Side-chain substitutions in a minibinder against a Microvirga YHS domain protein

A phenylalanine on a target helix stood out at this site, with several of the binder's hydrophobic side chains gathered around it. The target was a YHS domain-containing protein from Microvirga, and the binder was an 86-residue miniprotein. All structures were computed, and every effect reported here came from a model's assessment of the interface, not from measurement.

Target sequence: MRLSSAWMWALVGMAFCFLSTAAQTSEAPVNVLGGQGIAIRGYDPVAYFVDGEARTGQPRFSTEHTGARWLFSSDANKRLFEQNPDRYTPAYGGHCAYGVGKGSLLDADPQAWMIVYGRLYLNCPKLFDGLWFKDPIADIKQADDNWIHLTGHLPIQSTPLPKQSLHSDR

Starting binder: MSRRRKRVYFEPDDELDISIGLPYPDDLSEEEIEEKARRFERLVDDPDADPDDPESVEAALYYLYYLARHGRSLREFYRLYRRFRR

Predicted complex (target, then binder):
Amino acid sequence: MRLSSAWMWALVGMAFCFLSTAAQTSEAPVNVLGGQGIAIRGYDPVAYFVDGEARTGQPRFSTEHTGARWLFSSDANKRLFEQNPDRYTPAYGGHCAYGVGKGSLLDADPQAWMIVYGRLYLNCPKLFDGLWFKDPIADIKQADDNWIHLTGHLPIQSTPLPKQSLHSDR
Amino acid sequence: MSRRRKRVYFEPDDELDISIGLPYPDDLSEEEIEEKARRFERLVDDPDADPDDPESVEAALYYLYYLARHGRSLREFYRLYRRFRR
């Protein structure tokens, strides 16, 4: 006769959890530190994968994604990105991966890059101060954890990383 | 009037799914790169060397330039660097 009150409390608790989860799924910050709301200083995120090199994009080949304007060097690269943005979007919104590993969201040099097991990472402008490639598996694991703490978002992953760092003898 | 800069590029292979692109310094000769790269080979066997020291980081970077210039693999870098982190 008075048991329906317990169900009201359960529904309220579930609603709060759902609202908290929805707030945590807001879009992750993209590196627009080059200005004009343009991601990664206007470099084409697809060119790293298809050409093995950093290429500047053109304003006429652009799309909006995750609150930023992404530029492409060709219409073909724009279409590839639009078909699968998560494949080509750089880790950490295109912020310097070394900086994320140190707990900061810093600008990146789009000409200093790695693709590690299918994910693009950009490095900081001063390579001598922040060489990220020394142990990328361990550095990615640390930066992924810091990214969650800094932003409340999970990192985008396309391929599982090996369990051991590259410094393991096996 | 954009001139293409020399670039360091390592493509992935069937054992290591990592590729790297780095800017290449325009003002260093091949002899200077080889000299600085040989320093890295000496540092990895020096028990007193610190792998995180700025000189060690610079030497490691120049070893990558050397490997890329000679068409050698990124696996060689990690094999040698692993001894350094011991």

That phenylalanine was the target's Phe133, which formed a greasy patch with Leu127, Phe128 and Leu131 facing the binder's second and third helices. Nearby, the binder's second strand and the loop before it paired with the target's backbone from Trp113 to Tyr117. Each mutant carried one binder substitution and was compared with the incumbent, the best design up to that point.

Leucine 61 to phenylalanine left predicted affinity essentially unchanged. In the second helix, the leucine already touched the target's Phe128, Leu131 and Phe133, and the ring kept these while also reaching Leu127. Either hydrophobic side chain apparently served, and the starting design remained the incumbent.

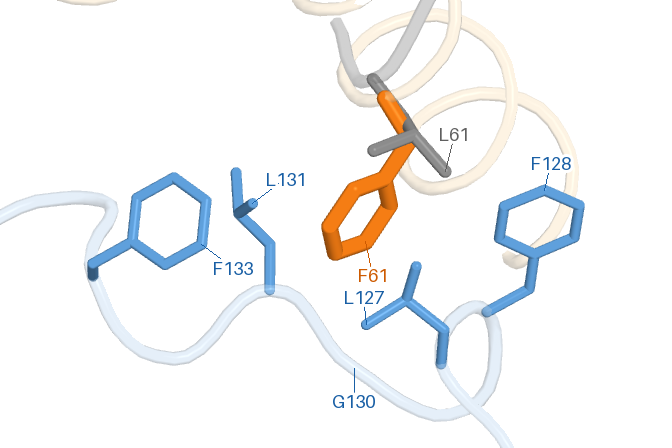
Leucine 61 to phenylalanine near Leu127, Phe128, Leu131 and Phe133, with the old side chain gray, the new one orange and target residues blue. In every panel, a dashed line is a polar contact in that particular model; the discussion ignores those that don't recur across predictions.

Glycine 21 to arginine gave a large predicted loss. This second-strand glycine had formed a backbone hydrogen bond with the target's Trp113, whereas the mutant could not be placed reliably on the target. A long side chain probably had no room where the strands met.

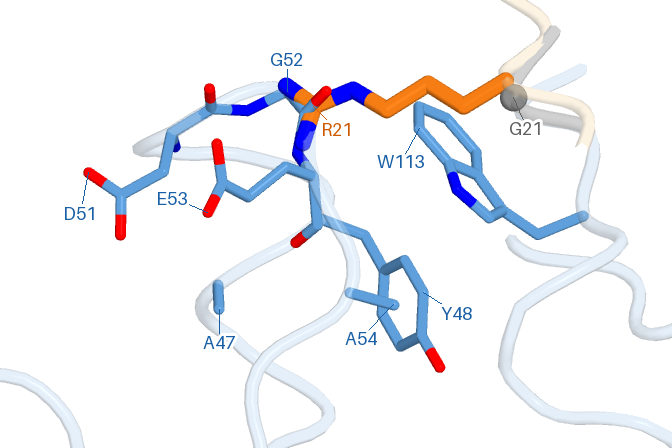
Glycine 21 to arginine, laid onto the earlier pose, near the target's Tyr48, Gly52, Glu53 and Trp113.

Arginine 85 to histidine was computed to be about neutral. Both residues rested against the target's His167 from the end of the third helix, suggesting that this contact needed neither arginine's length nor its charge. The arginine stayed.

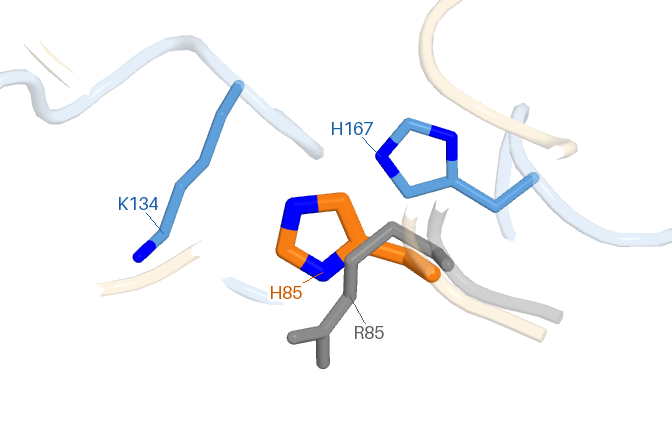
Arginine 85 to histidine beside the target's Lys134 and His167.

Arginine 7 to methionine outperformed the incumbent in silico and replaced it. In the first strand, the arginine had only grazed the target's Ala54 and Gln111, while methionine settled against Gln111. The binder's Arg5 also gained a salt bridge to Asp109 and a hydrogen bond to Gln111, and its Tyr9 traded contact with Gly52 for Glu53. An uncharged, flexible side chain may have let this edge seat better.

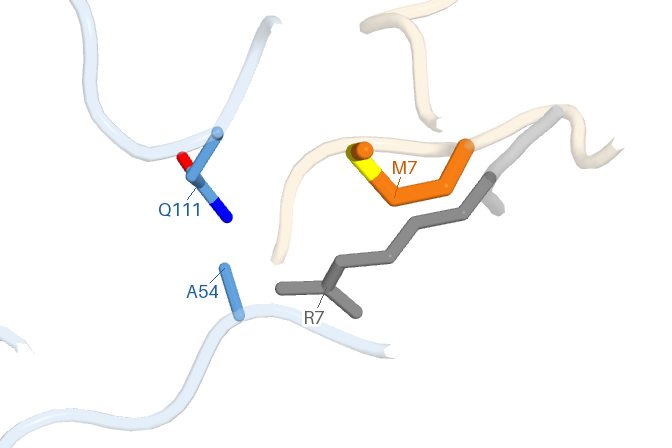
Arginine 7 to methionine beside the target's Ala54 and Gln111.

Tyrosine 65 to leucine was predicted to stabilize the complex, and this design, now carrying Met7 and Leu65, became the incumbent. The tyrosine had merely brushed the target's Leu127 and Phe128, and leucine made no consistent target contact. However, the binder's Ala60 now met Phe133. The benefit was plausibly indirect, with the smaller residue letting the second helix sit more snugly.

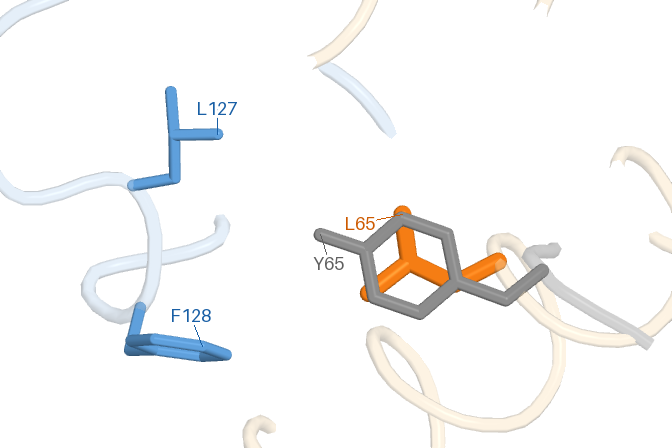
Tyrosine 65 to leucine near the target's Leu127 and Phe128.

With tyrosine 62 to arginine, predicted affinity decreased. The tyrosine, also in the second helix, had lain against the target's Phe128, which arginine scarcely reached, and the binder's Leu22 lost touch with Ala112. A charged, flexible chain was likely a poor replacement for one aromatic ring against another.

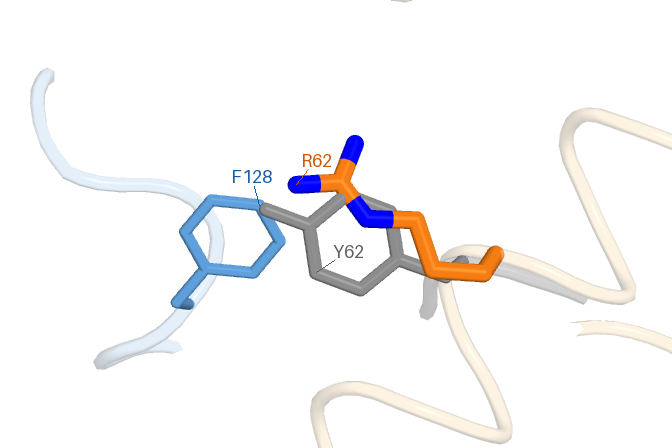
Tyrosine 62 to arginine beside the target's Phe128.

Leucine 16 to proline was computed to be strongly unfavorable. From the loop before the second strand, leucine had contacted the target's Leu166, and proline kept no lasting hold on the target. Besides removing that hydrophobic contact, proline's rigid backbone may have distorted the approach to the paired strand.

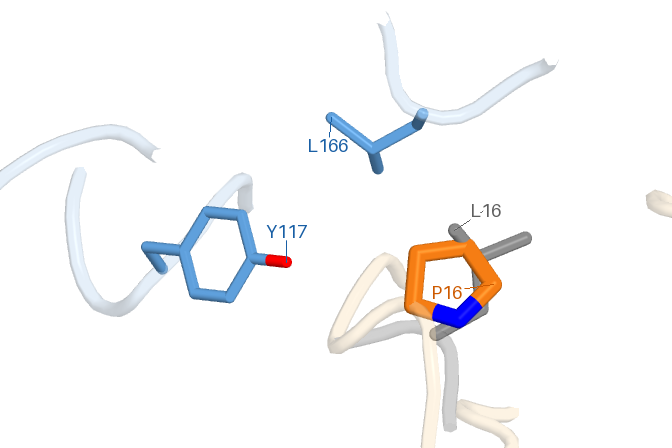
Leucine 16 to proline near the target's Tyr117 and Leu166.

Tyrosine 78 to arginine underperformed badly in silico. This third-helix tyrosine had hydrogen-bonded to the backbone of the target's Phe133 while nestling against Phe133, Lys134, Pro136 and Leu166. Arginine maintained none of this, and the binder shifted position, losing its Asp52 salt bridge to Lys134 and the contacts of Tyr9 with Glu53 and Ala60 with Phe133. The tyrosine seemed to be an anchor, its ring suited to nonpolar neighbors and its hydroxyl to the backbone.

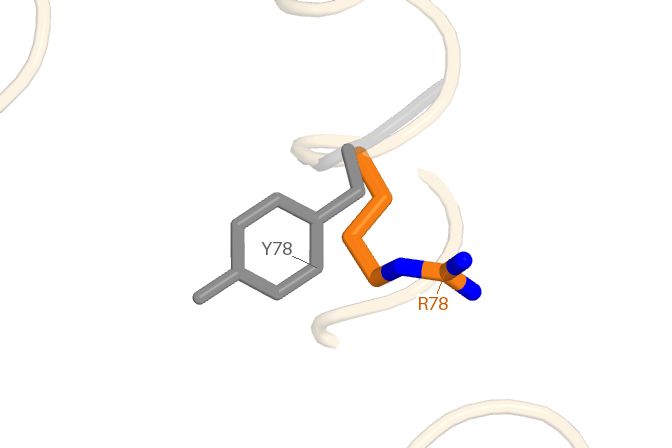
Tyrosine 78 to arginine, with the old binder laid onto the new pose and no target residues drawn.

Phenylalanine 77 to leucine produced a predicted loss. The ring had pressed against the target's Phe133 from the third helix, but leucine hardly reached it. The binder's Tyr78 also lost its packing with Phe133, as did Arg5 with Gln111 and Leu22 with Ala112. Hydrophobicity alone appeared insufficient without the ring's size or shape.

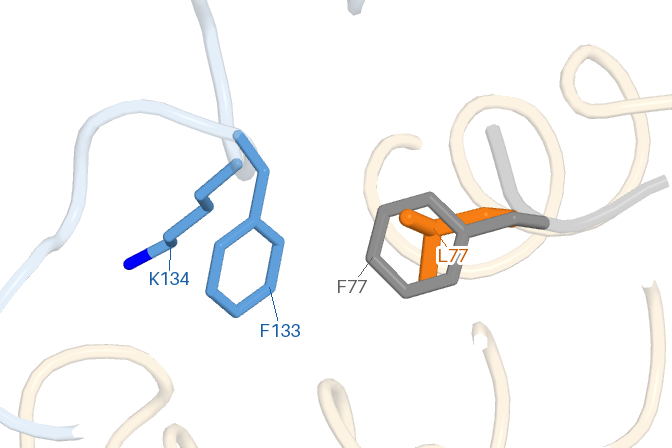
Phenylalanine 77 to leucine beside the target's Phe133 and Lys134.

Serine 19 to tyrosine was predicted to destabilize the complex. This second-strand position kept its backbone hydrogen bond with the target's Ile115, and the ring added contacts with Trp113 and Ile115. Elsewhere, the binder's Val57 gained contact with Leu131, but Ala60 and Tyr78 lost their packing with Phe133, and the Asp52 salt bridge to Lys134 disappeared. Fitting the ring in may have cost more at the helices than it earned at the strand.

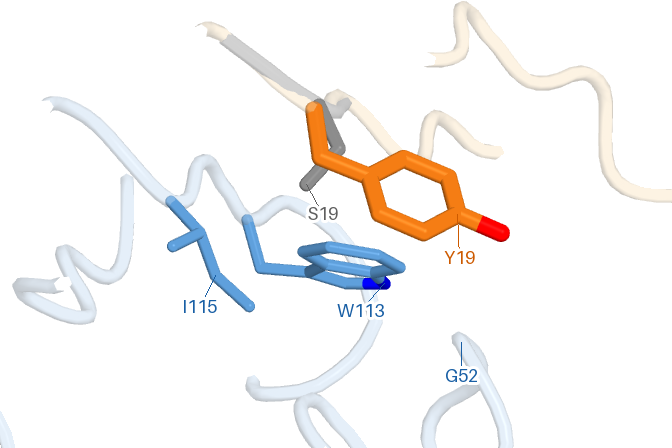
Serine 19 to tyrosine near the target's Gly52, Trp113 and Ile115.

Valine 57 to tryptophan performed about as well as the incumbent in silico and was not kept. In the incumbent's second helix, valine only skimmed the target's Phe128, Phe133 and Lys134, while tryptophan lay against Leu131 and Lys134. The binder's Ile20 and Leu22 gained contact with Phe133 as Ala60 lost it, and Arg82 formed a hydrogen bond to the backbone of Leu166. The bulk seemed to rearrange the interface without a net benefit.

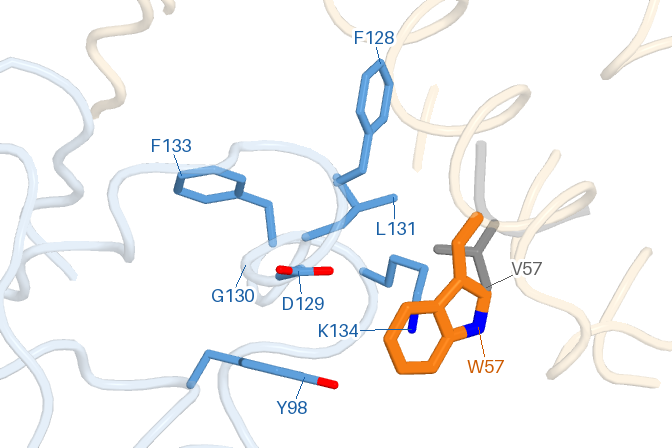
Valine 57 to tryptophan near the target's Phe128, Leu131, Phe133 and Lys134.

Leucine 16 to glutamate lowered predicted affinity, though less than proline had. Glutamate preserved the contact with the target's Leu166 and added a hydrogen bond to Tyr117. That bond perhaps failed to repay the cost of putting a charge beside a hydrophobic partner.

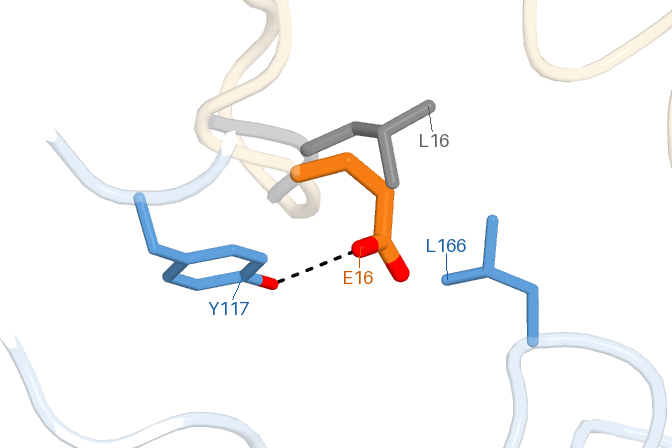
Leucine 16 to glutamate beside the target's Tyr117 and Leu166.

Glycine 21 to aspartate was computed to be highly unfavorable. As with arginine, a pose with a backbone bond to the target's Trp113 gave way to no dependable placement at all. Since opposite charges and different lengths fared alike, lack of space was the likelier explanation, although no small neutral replacement was tried.

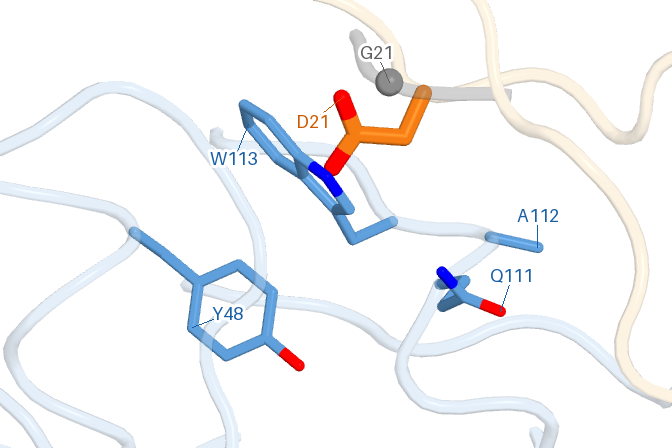
Glycine 21 to aspartate, laid onto the earlier pose, near the target's Tyr48, Gln111, Ala112 and Trp113.

Phenylalanine 77 to alanine caused a steep predicted loss. The methyl group could not sustain the ring's contact with the target's Phe133, or any other. Phenylalanine, leucine and alanine thus ranked in order of size, consistent with a space that needed filling.

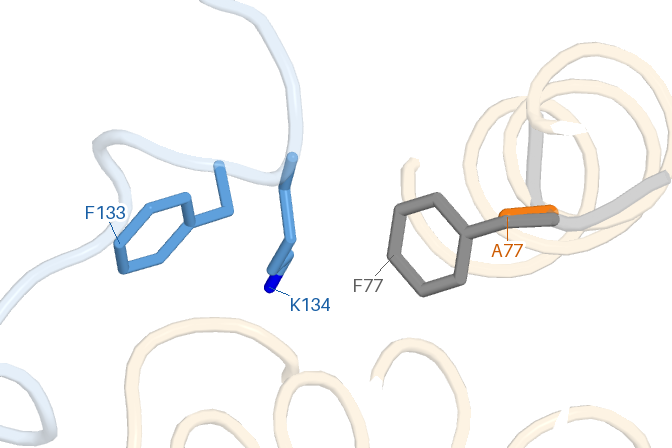
Phenylalanine 77 to alanine near the target's Phe133 and Lys134.

Aspartate 17 to methionine sharply decreased predicted affinity. Both residues, in the loop before the second strand, touched the target's Tyr117 and formed a backbone hydrogen bond with it. Farther away, the binder's Val57 gained contact with Leu131, while Arg5 lost its packing with Gln111 and Leu22 with Ala112. These modest changes did not explain so large an effect.

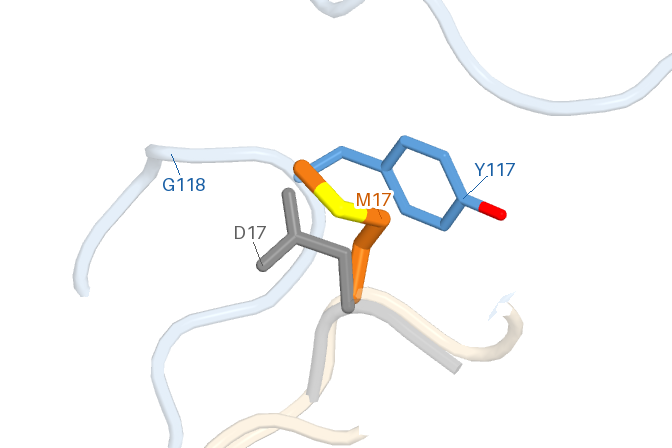
Aspartate 17 to methionine beside the target's Tyr117 and Gly118.

The best design overall carried arginine 7 to methionine and tyrosine 65 to leucine. It far outperformed the starting binder in silico, and its interface was predicted with confidence.

Final binder: MSRRRKMVYFEPDDELDISIGLPYPDDLSEEEIEEKARRFERLVDDPDADPDDPESVEAALYYLLYLARHGRSLREFYRLYRRFRR

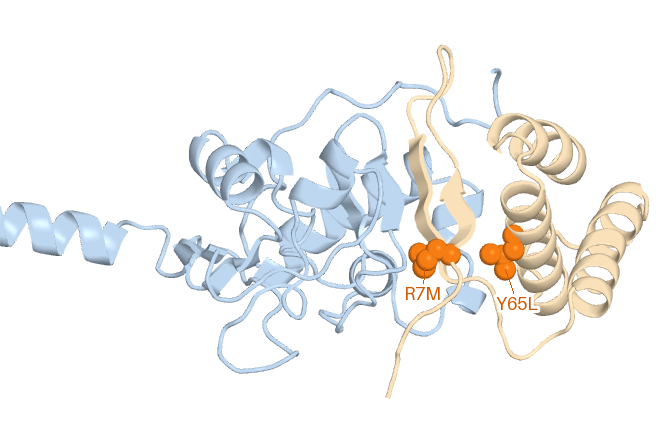
The final complex, with the target pale blue, the binder pale orange and the side chains that differ from the start as orange spheres.

For this target, the predictions favored a paired strand alongside a well-filled hydrophobic patch. On the strand side, they preferred glycine at binder position 21 opposite the target's Trp113, a small serine over tyrosine at 19, and aspartate over methionine at 17. Position 16 did best with a hydrophobic leucine against the target's Leu166, and position 7 with an uncharged methionine against Gln111.

On the helical side, they favored aromatic binder residues: Phe77 against the target's Phe133, Tyr78 bonded to that residue's backbone, and Tyr62 against Phe128. Leucine was preferred to tyrosine at 65, while positions 57, 61 and 85 tolerated the replacements tried. The changes to avoid, by these predictions, were charged side chains at 16, 21, 62 or 78, proline at 16, a smaller residue at 77, and added bulk on the strand at 19, even where it brought new contacts.